Engineer: The surface this nanobody covers on UPF0102 protein FHS65_002294 includes a helix bearing tryptophan, leucine and lysine, and an arginine-rich loop and strand.

The target sequence is: MTPTAPDRREGRTRKGRLAHHEGHAAEWTAAVWLMLKGYQILGFRLKTRHGELDILARRGSVLAAVEVKRRATRAAAIEALGPVQHGRLVRAAGAVRKARPGLKGLTLRLDLIALAPGRLPRHIRGLAAETDLDSRYRL

The starting binder is: EVQLVESGGGLVQPGRSLTLSCAASGFTVSDYEMGWYRQAPGKQRELVAAIGRGGTFYADSVKGRFTISRDNAKNSIYLQMNSLRPEDTALYYCAADDDDELKDYWGQGTQVTVSS

Co-folded model of the target and the binder:
Amino acid sequence: MTPTAPDRREGRTRKGRLAHHEGHAAEWTAAVWLMLKGYQILGFRLKTRHGELDILARRGSVLAAVEVKRRATRAAAIEALGPVQHGRLVRAAGAVRKARPGLKGLTLRLDLIALAPGRLPRHIRGLAAETDLDSRYRL
Amino acid sequence: EVQLVESGGGLVQPGRSLTLSCAASGFTVSDYEMGWYRQAPGKQRELVAAIGRGGTFYADSVKGRFTISRDNAKNSIYLQMNSLRPEDTALYYCAADDDDELKDYWGQGTQVTVSS
């Protein structure tokens, strides 16, 4: 019986592992890029009641909550961050800063790193400033 | 005008060494994240090594064999490639990232061929 129907559990497991592995590679690439710029990586995939942050990093007085998007082009990766996701990231980043006393004095900034095969990472700084967080996304 | 000019490629036997150079003009190399990328025929371009304010990075396939460095007086970066293997055969590019203007700068590439 050469083609047994594929085990749905096995198929889902392989698919899940491949997708998970690819997500880790993108976040690792983005973290390397941030470290080259002098950022200290504080954490990966930080879970909050408002959602998950891909990377939390600091440099000087800036606390960067960094979203990583990987697509066929950098433009598509930039477009993948929509207004709803932006609002969730603002709330999630605020929650992380509140929960960690050592981070209270830092200025929160939301960043995007857009990845595409064969291209340099595109780091877009300042999707939202702390002032924008207070006026735009009342938490 | 920003320019990056690679040199130092060539044909070498396995186990030998080469040094690639990337001379920059139009900007100061110490102000940017810069790196060496390579593209083998039929493959995607990949990062080999990078240097920035925060340190250096090496791909796993070259760790311990390749060294990236910067010479600010010559406004250049280098890639010292030791213990070369046939798998290192590729077109090597120097690149710089300007995230203030959201631009990449690339050289034309220099060919490295490792063959018996």
């Amino acid at each position: 019986m050469t083609p047994t129907a594929p085990d749905r559990r096995e198929g889902r497991t392989r698919k899940g592992r491949l997708a998970h592995h690819e997500g880790h590679a993108a976040e690792w690439t983005a973290a390397v890029w941030l470290m080259l710029k002098g950022y200290q990586i504080l954490g990966f995939r930080l879970k909050t009641r408002h959602g998950e942050l891909d990377i939390l990093a600091r440099r000087g007085s800036v606390l960067a909550a960094v979203e990583v998007k990987r697509r066929a082009t950098r433009a598509a990766a930039i477009e993948a961050l929509g207004p709803v996701q932006h609002g969730r990231l603002v709330r999630a980043a605020g929650a992380v800063r509140k929960a960690r006393p050592g981070l209270k004095g830092l200025t929160l900034r939301l960043d995007l790193i857009a990845l595409a095969p064969g291209r340099l990472p595109r780091h877009i700084r300042g999707l939202a400033a702390e002032t924008d967080l207070d006026s735009r996304y009342r938490l | 005008e920003v320019q990056l000019v690679e040199s130092g490629g060539g044909l070498v036997q396995p186990g030998r060494s080469l040094t690639l150079s990337c001379a920059a003009s139009g900007f100061t190399v110490s102000d940017y994240e810069m790196g060496w990328y390579r593209q083998a025929p039929g493959k995607q371009r990949e990062l080999v090594a990078a240097i920035g304010r925060g340190g250096t990075f090496y791909a796993d396939s070259v760790k311990g064999r390749f060294t990236i460095s910067r010479d600010n007086a010559k406004n250049s970066i280098y890639l010292q490639m030791n213990s070369l293997r046939p798998e290192d055969t590729a077109l090597y590019y120097c690149a710089a990232d300007d995230d203030d203007e959201l631009k990449d700068y690339w050289g034309q590439g220099t060919q490295v061929t490792v063959s018996s």

How do they meet?

Analyst: The structures and binding effects I describe are all computed predictions rather than measurements. Numbering runs sequentially along each chain, without an antibody scheme. The binder's CDR1 and CDR2 cover target L36 and K37, its framework lies against target L120, and its acidic CDR3 pairs with several positive side chains.

Engineer: In the binder, G55 grazes target L36, D97 rests on target W33, and L102 lies against target R122 and hydrogen-bonds to it through the backbone. After G55→M/D97→F/L102→E, how well does it bind?

Analyst: Probably far less well, so the start remains the working design. No reliable pose emerges. Crowding at 55 or 97, or lost nonpolar contact at 102, could be responsible, but the edits can't be separated.

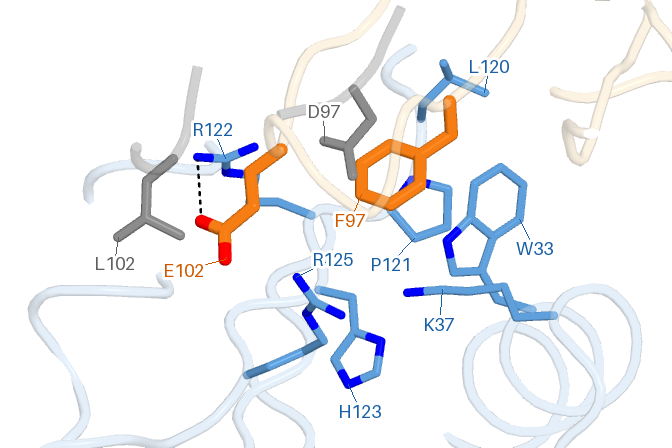
D97→F/L102→E near target W33, K37 and R122, with old side chains gray, new ones orange and target residues blue. In every panel, a dashed line is a polar contact in that particular model; the discussion ignores those that don't recur across predictions.

Engineer: E33 in CDR1 sits against target L36 and K37. Which direction does binding move with E33→N?

Analyst: Sharply upward in the prediction, and this becomes the working design. N33 keeps both contacts, meets target W33 and hydrogen-bonds to its backbone. Binder D97 and D99 gain hydrogen bonds to target W33 and R125 respectively, while binder A50 leaves target L36. The short amide likely suits this spot because it can donate a hydrogen bond, which a carboxylate cannot.

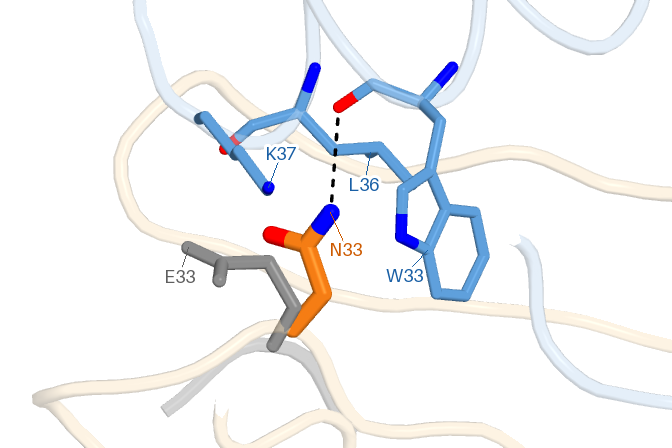
E33→N beside target W33, L36 and K37.

Engineer: F57 in CDR2 leans on target V32. Does F57→A make a better binder?

Analyst: No, predicted binding is about the same, and F57 stays. Alanine only brushes target P3, V32 and L36, suggesting the ring contributes little.

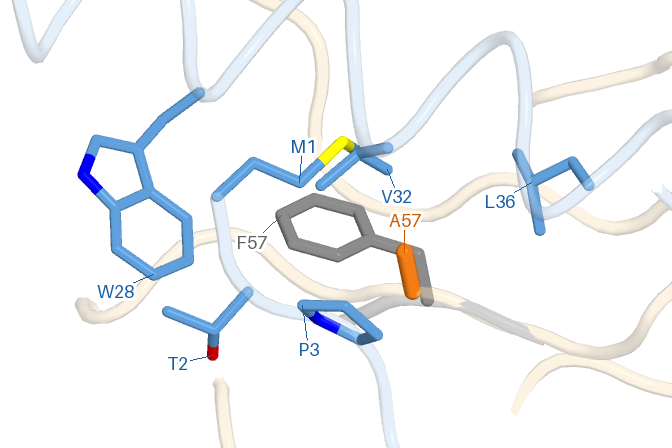
F57→A with target P3, V32 and L36.

Engineer: G54 in CDR2 shares a backbone-to-backbone hydrogen bond with target L36. Would G54→A help or hurt?

Analyst: It is predicted to help, and A54 is carried forward. The same bond persists, so contacts don't explain the gain. Replacing glycine may make the loop less flexible and cheaper to order on binding.

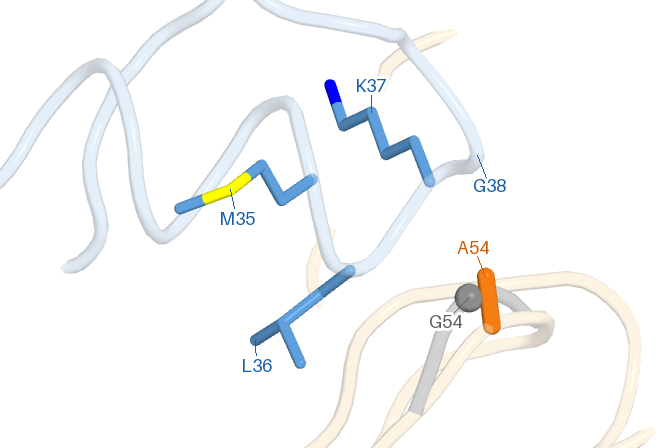
G54→A beside target M35, L36, K37 and G38.

Engineer: Its neighbour G55 just reaches target L36. I only have budget for designs that improve binding. Does G55→V qualify?

Analyst: It doesn't; predicted binding falls steeply, so G55 stays. The binder can't be placed with confidence. This position may need glycine's small size, or backbone angles that a branched residue resists.

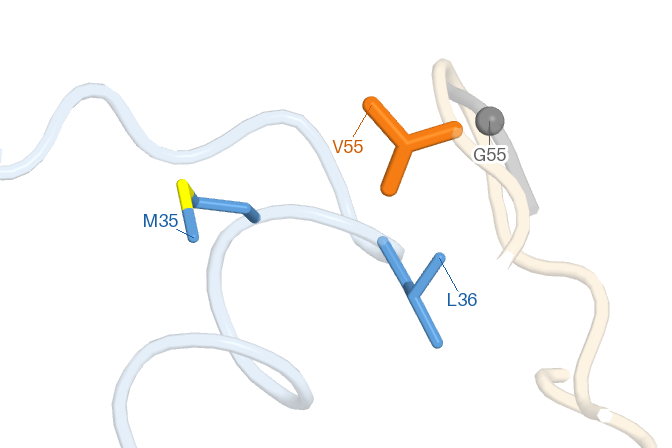
G55→V laid onto the earlier design's pose, near target M35 and L36.

Engineer: Binder N33 bonds to target W33 and touches target L36 and K37, A54 bonds to target L36, and F57 meets target V32. Might N33→P/A54→V/F57→L bind more poorly?

Analyst: Yes, much poorer binding is expected, and none is kept. V54 retains the backbone bond and L57 contacts target P3 and V32. P33 touches target W33 and K37 without the hydrogen bond. That loss is a plausible cause, though it isn't isolated here.

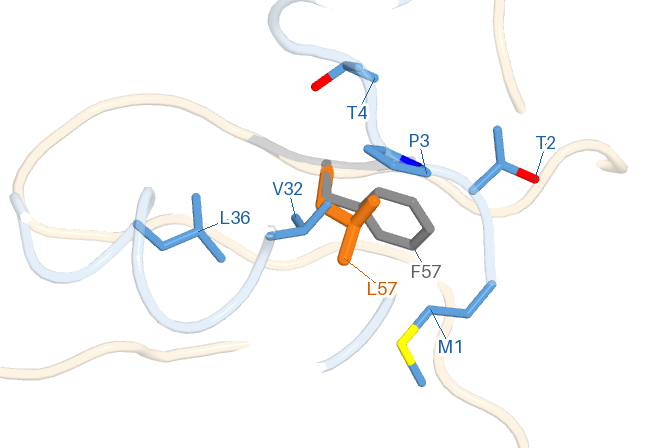
F57→L near target P3 and V32, with the old binder laid onto the new pose.

Engineer: With A54 in place, F57 still rests on target V32. After F57→A in this background, how well does it bind?

Analyst: Probably about as well as before, so the working design is unchanged. A57 meets target M1, binder Y58 and D60 hydrogen-bond to target T2, and binder Y37 touches target R119. The target's N-terminus may be too mobile for contacts there to count for much.

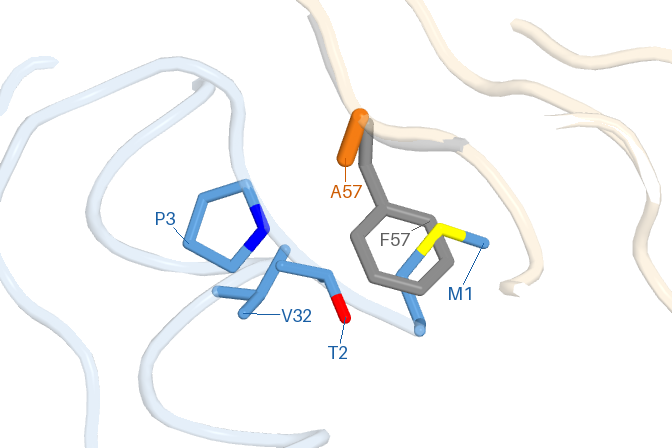
F57→A near target M1, T2 and V32, with the old binder laid onto the new pose.

Engineer: A95 in CDR3 contacts target L120. Which way does binding move with A95→I?

Analyst: It stays roughly flat in the prediction, and A95 remains. Isoleucine touches the same leucine, and binder Y37 gains a hydrogen bond to the backbone of target R119. Alanine apparently supplies enough nonpolar surface already.

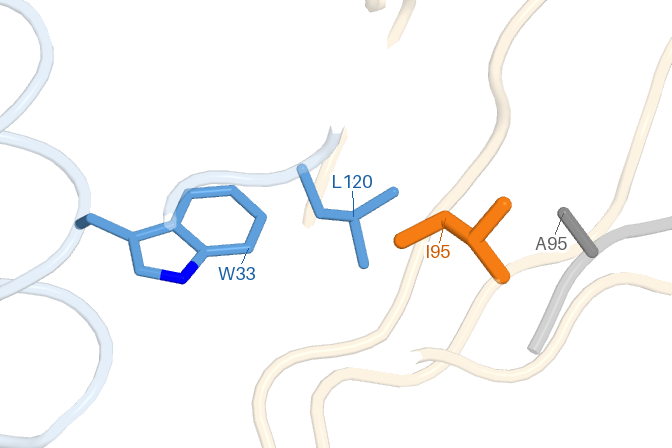
A95→I with target W33 and L120.

Engineer: A54 holds target L36 backbone to backbone. Does A54→Y make a better binder?

Analyst: No, it should be little different, so A54 stays. Tyrosine keeps that bond and reaches target K37 and G38. Binder Y37 meets target R119, and binder R53 moves away from the like-charged target R59. There seems to be room for a ring here but little reward.

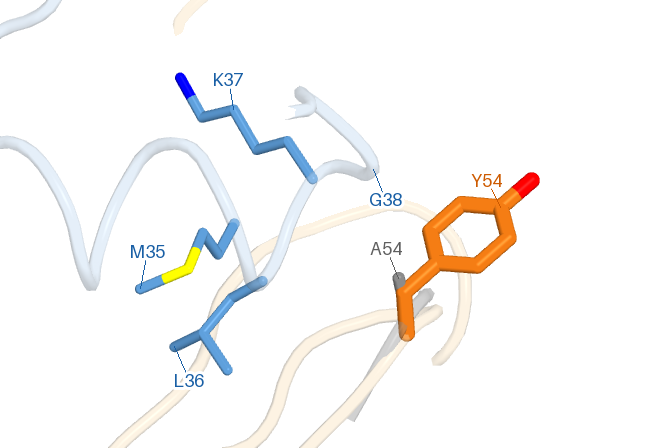
A54→Y beside target L36, K37 and G38.

Engineer: F57 touches target V32. In CDR3, D97 rests on and hydrogen-bonds to target W33 and salt-bridges target K37, while D100 pairs with target R125. Would F57→A/D97→E/D100→E help or hurt?

Analyst: Help, by the prediction, and all three enter the working design. The pose shifts. E97 keeps the aspartate's contacts and adds a hydrogen bond to the backbone of target H123. A57 only skims target V32 and L36, as E100 does target R125. Binder Y37, Q44 and D99 settle against target R119, P117 and R125 respectively. The longer reach at 97 may link helix and strand, but no single edit can take the credit.

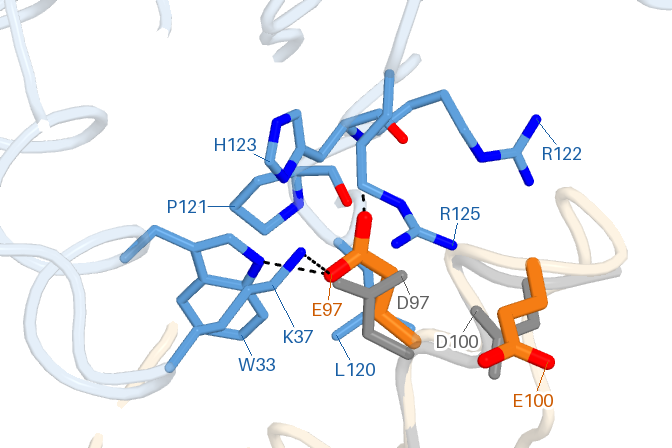
D97→E/D100→E near target W33, K37, H123 and R125, with the old binder laid onto the new pose.

Engineer: Y58 in CDR2 has no consistent target contact. Does Y58→M earn a place in my budget?

Analyst: It doesn't; computed binding is flat, and Y58 stays. Methionine finds no lasting partner either, which likely explains the indifference, although binder Y37 gains a bond to the backbone of target R119.

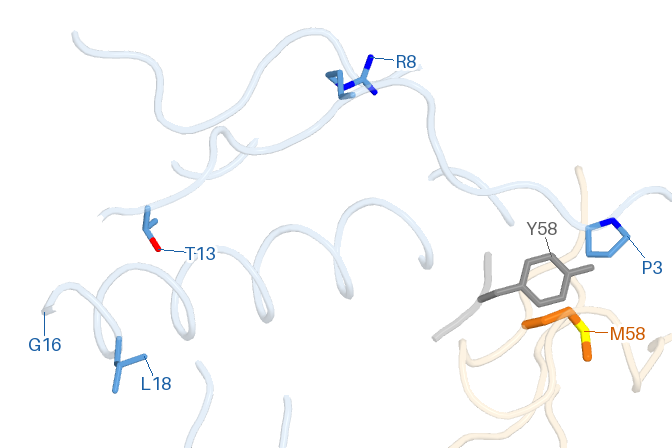
Y58→M with target P3, R8 and T13.

Engineer: G52 in CDR2 lightly touches target L36. Might G52→A bind more poorly?

Analyst: Yes, far poorer binding is expected, so G52 is retained. No dependable pose results. Even a methyl group may crowd the target helix or distort the loop that bonds to it.

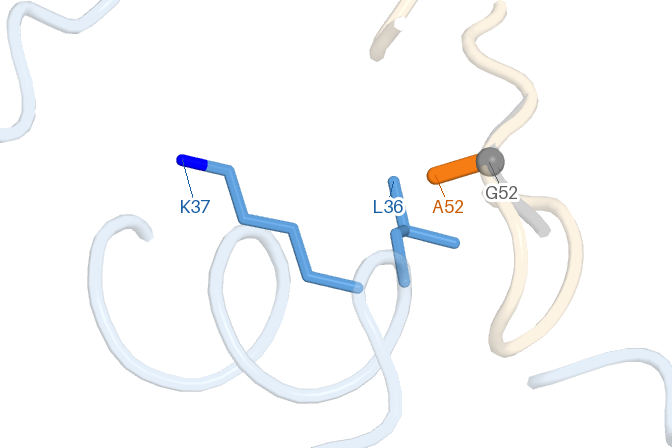
G52→A laid onto the earlier design's pose, near target L36 and K37.

Engineer: Binder N33 nestles among target W33, L36 and K37, bonding to the tryptophan's backbone. After N33→F, how well does it bind?

Analyst: Probably much less well, and N33 stays. Phenylalanine touches target W33 and L36, but the hydrogen bond and lysine contact disappear. The pose shifts and binder Q44 leaves target P117. Nonpolar bulk seems a poor substitute for a compact polar fit.

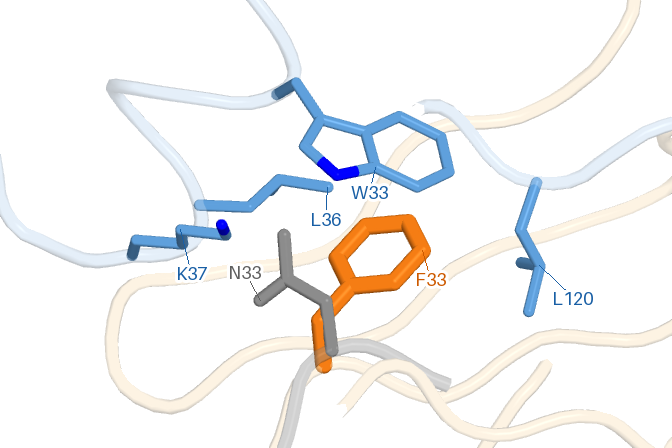
N33→F with target W33, L36, K37 and L120.

Engineer: Besides N33's hold on the helix, I51 grazes target L36. R53 bonds to that leucine's backbone, touches target K37 and lies near target R59. Which direction does binding move with N33→L/I51→V/R53→H?

Analyst: Downward in the prediction, so none carries forward. L33 keeps the packing without the hydrogen bond, and V51 has no steady partner. H53 retains the backbone bond and adds one to the backbone of target K37. In a shifted pose, binder A54 and A57 press against target L36. Losing the bond at 33 may outweigh those gains, though the other edits could contribute.

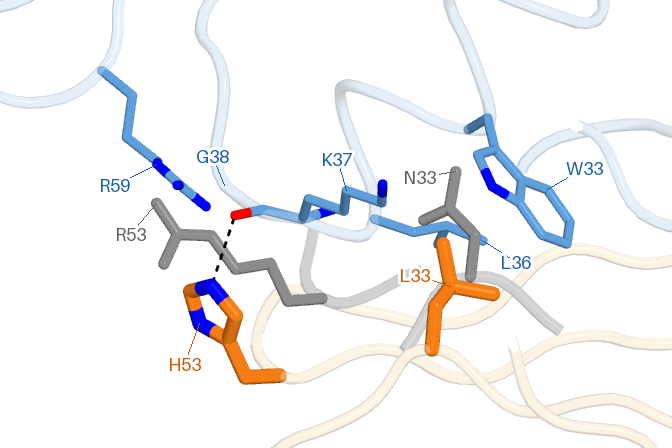
N33→L/R53→H near target W33, L36, K37 and R59.

Engineer: E97 hydrogen-bonds to target W33 and H123 and pairs with target K37. Does E97→M make a better binder?

Analyst: No, a far worse one is predicted, and E97 stays. Methionine gives up those interactions and lies against target L120 and R122. Binder Y37 and D99 gain bonds to the target backbone, but binder Q44, R53 and D99 lose packing. Methionine is similar in length, so the missing carboxylate is the likely cause.

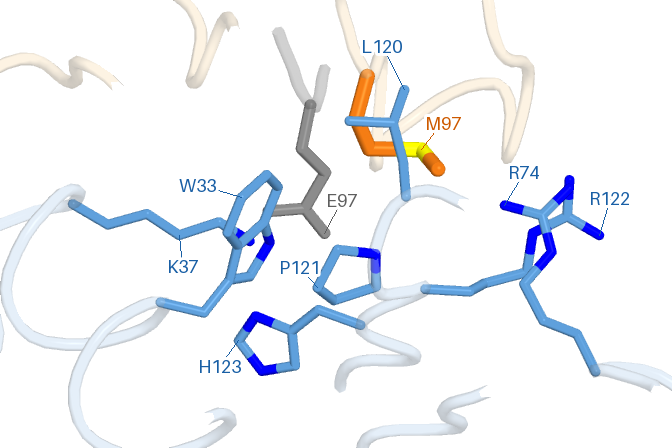
E97→M with target W33, K37, L120, R122 and H123.

Engineer: I51, A96 and E100 make glancing contact with target L36, L120 and R125 respectively. Does I51→F/A96→S/E100→D qualify for my budget?

Analyst: It doesn't; modelled binding goes down, and the working design stands. F51 has no consistent contact, S96 still skims target L120, and D100 salt-bridges target R125. The pose shifts, binder Q44 leaves target P117, and binder D99 trades packing against target R125 for a backbone hydrogen bond. The edits may disturb how the loops sit, but the blame can't be assigned.

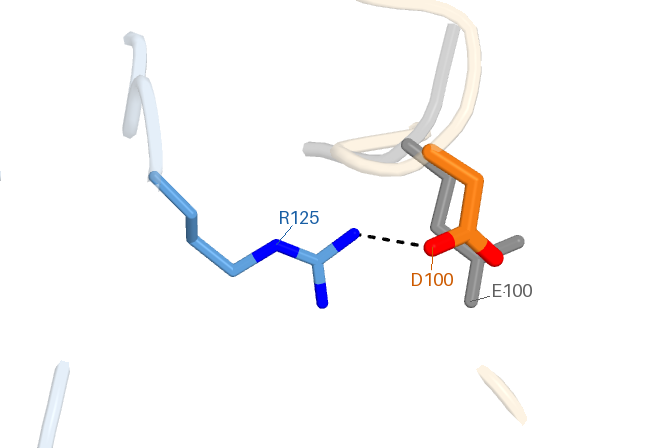
E100→D beside target R125.

Engineer: A54 has its backbone bond to target L36. Might A54→S bind more poorly?

Analyst: No, binding should be similar, and A54 is kept. Serine preserves the bond, though binder R53 loses contact with target K37. With alanine, tyrosine and serine faring alike, the backbone probably matters most here.

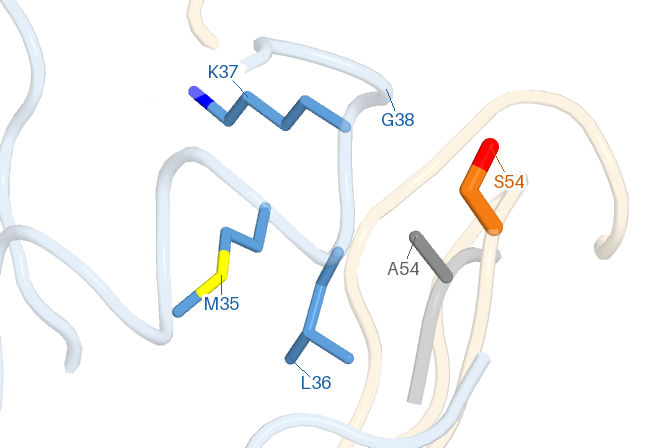
A54→S beside target M35, L36, K37 and G38.

Engineer: Which design comes out best overall?

Analyst: The one carrying E33→N/G54→A/F57→A/D97→E/D100→E. It is predicted to bind far better than the start, with a confidently modelled interface.

Its sequence is: EVQLVESGGGLVQPGRSLTLSCAASGFTVSDYNMGWYRQAPGKQRELVAAIGRAGTAYADSVKGRFTISRDNAKNSIYLQMNSLRPEDTALYYCAAEDDEELKDYWGQGTQVTVSS

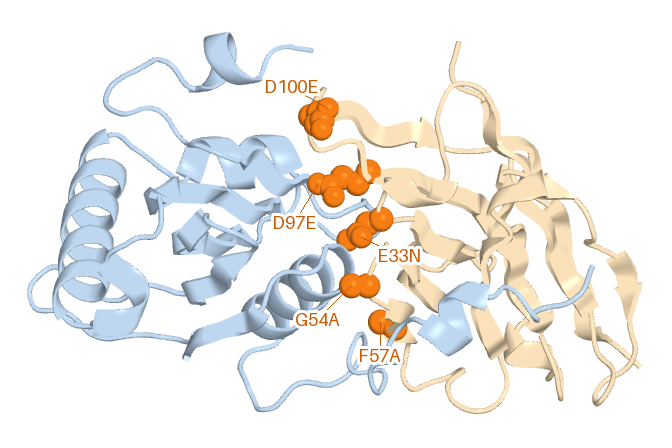
The whole final complex, with the target pale blue, the binder pale orange and side chains that differ from the start as orange spheres.

Engineer: What does this target want from a binder?

Analyst: At the helix, the predictions favor a compact hydrogen-bonding asparagine at binder position 33, and the backbones of binder 53 and 54 bonded to target L36. They favor glycine at 52 and 55, but alanine over glycine at 54, where serine and tyrosine also serve.

In CDR3 they favor acids. Binder E97 links target W33, K37 and H123, D99 pairs with target K37 and R125, and D104 with target R74, R119 and R122. Binder Y37, A95 and W106 offer nonpolar surface to target L120, and binder L102 lies on target R122, I124 and Y137. Of these, only 95 and 97 are edited alone, so the other roles rest on modelled contacts.

The predictions disfavor adding side chains at binder 52 or 55, and replacing the polar groups at 33 or 97 with hydrophobic ones. Extra bulk at 54, 57 or 95 brings no expected benefit.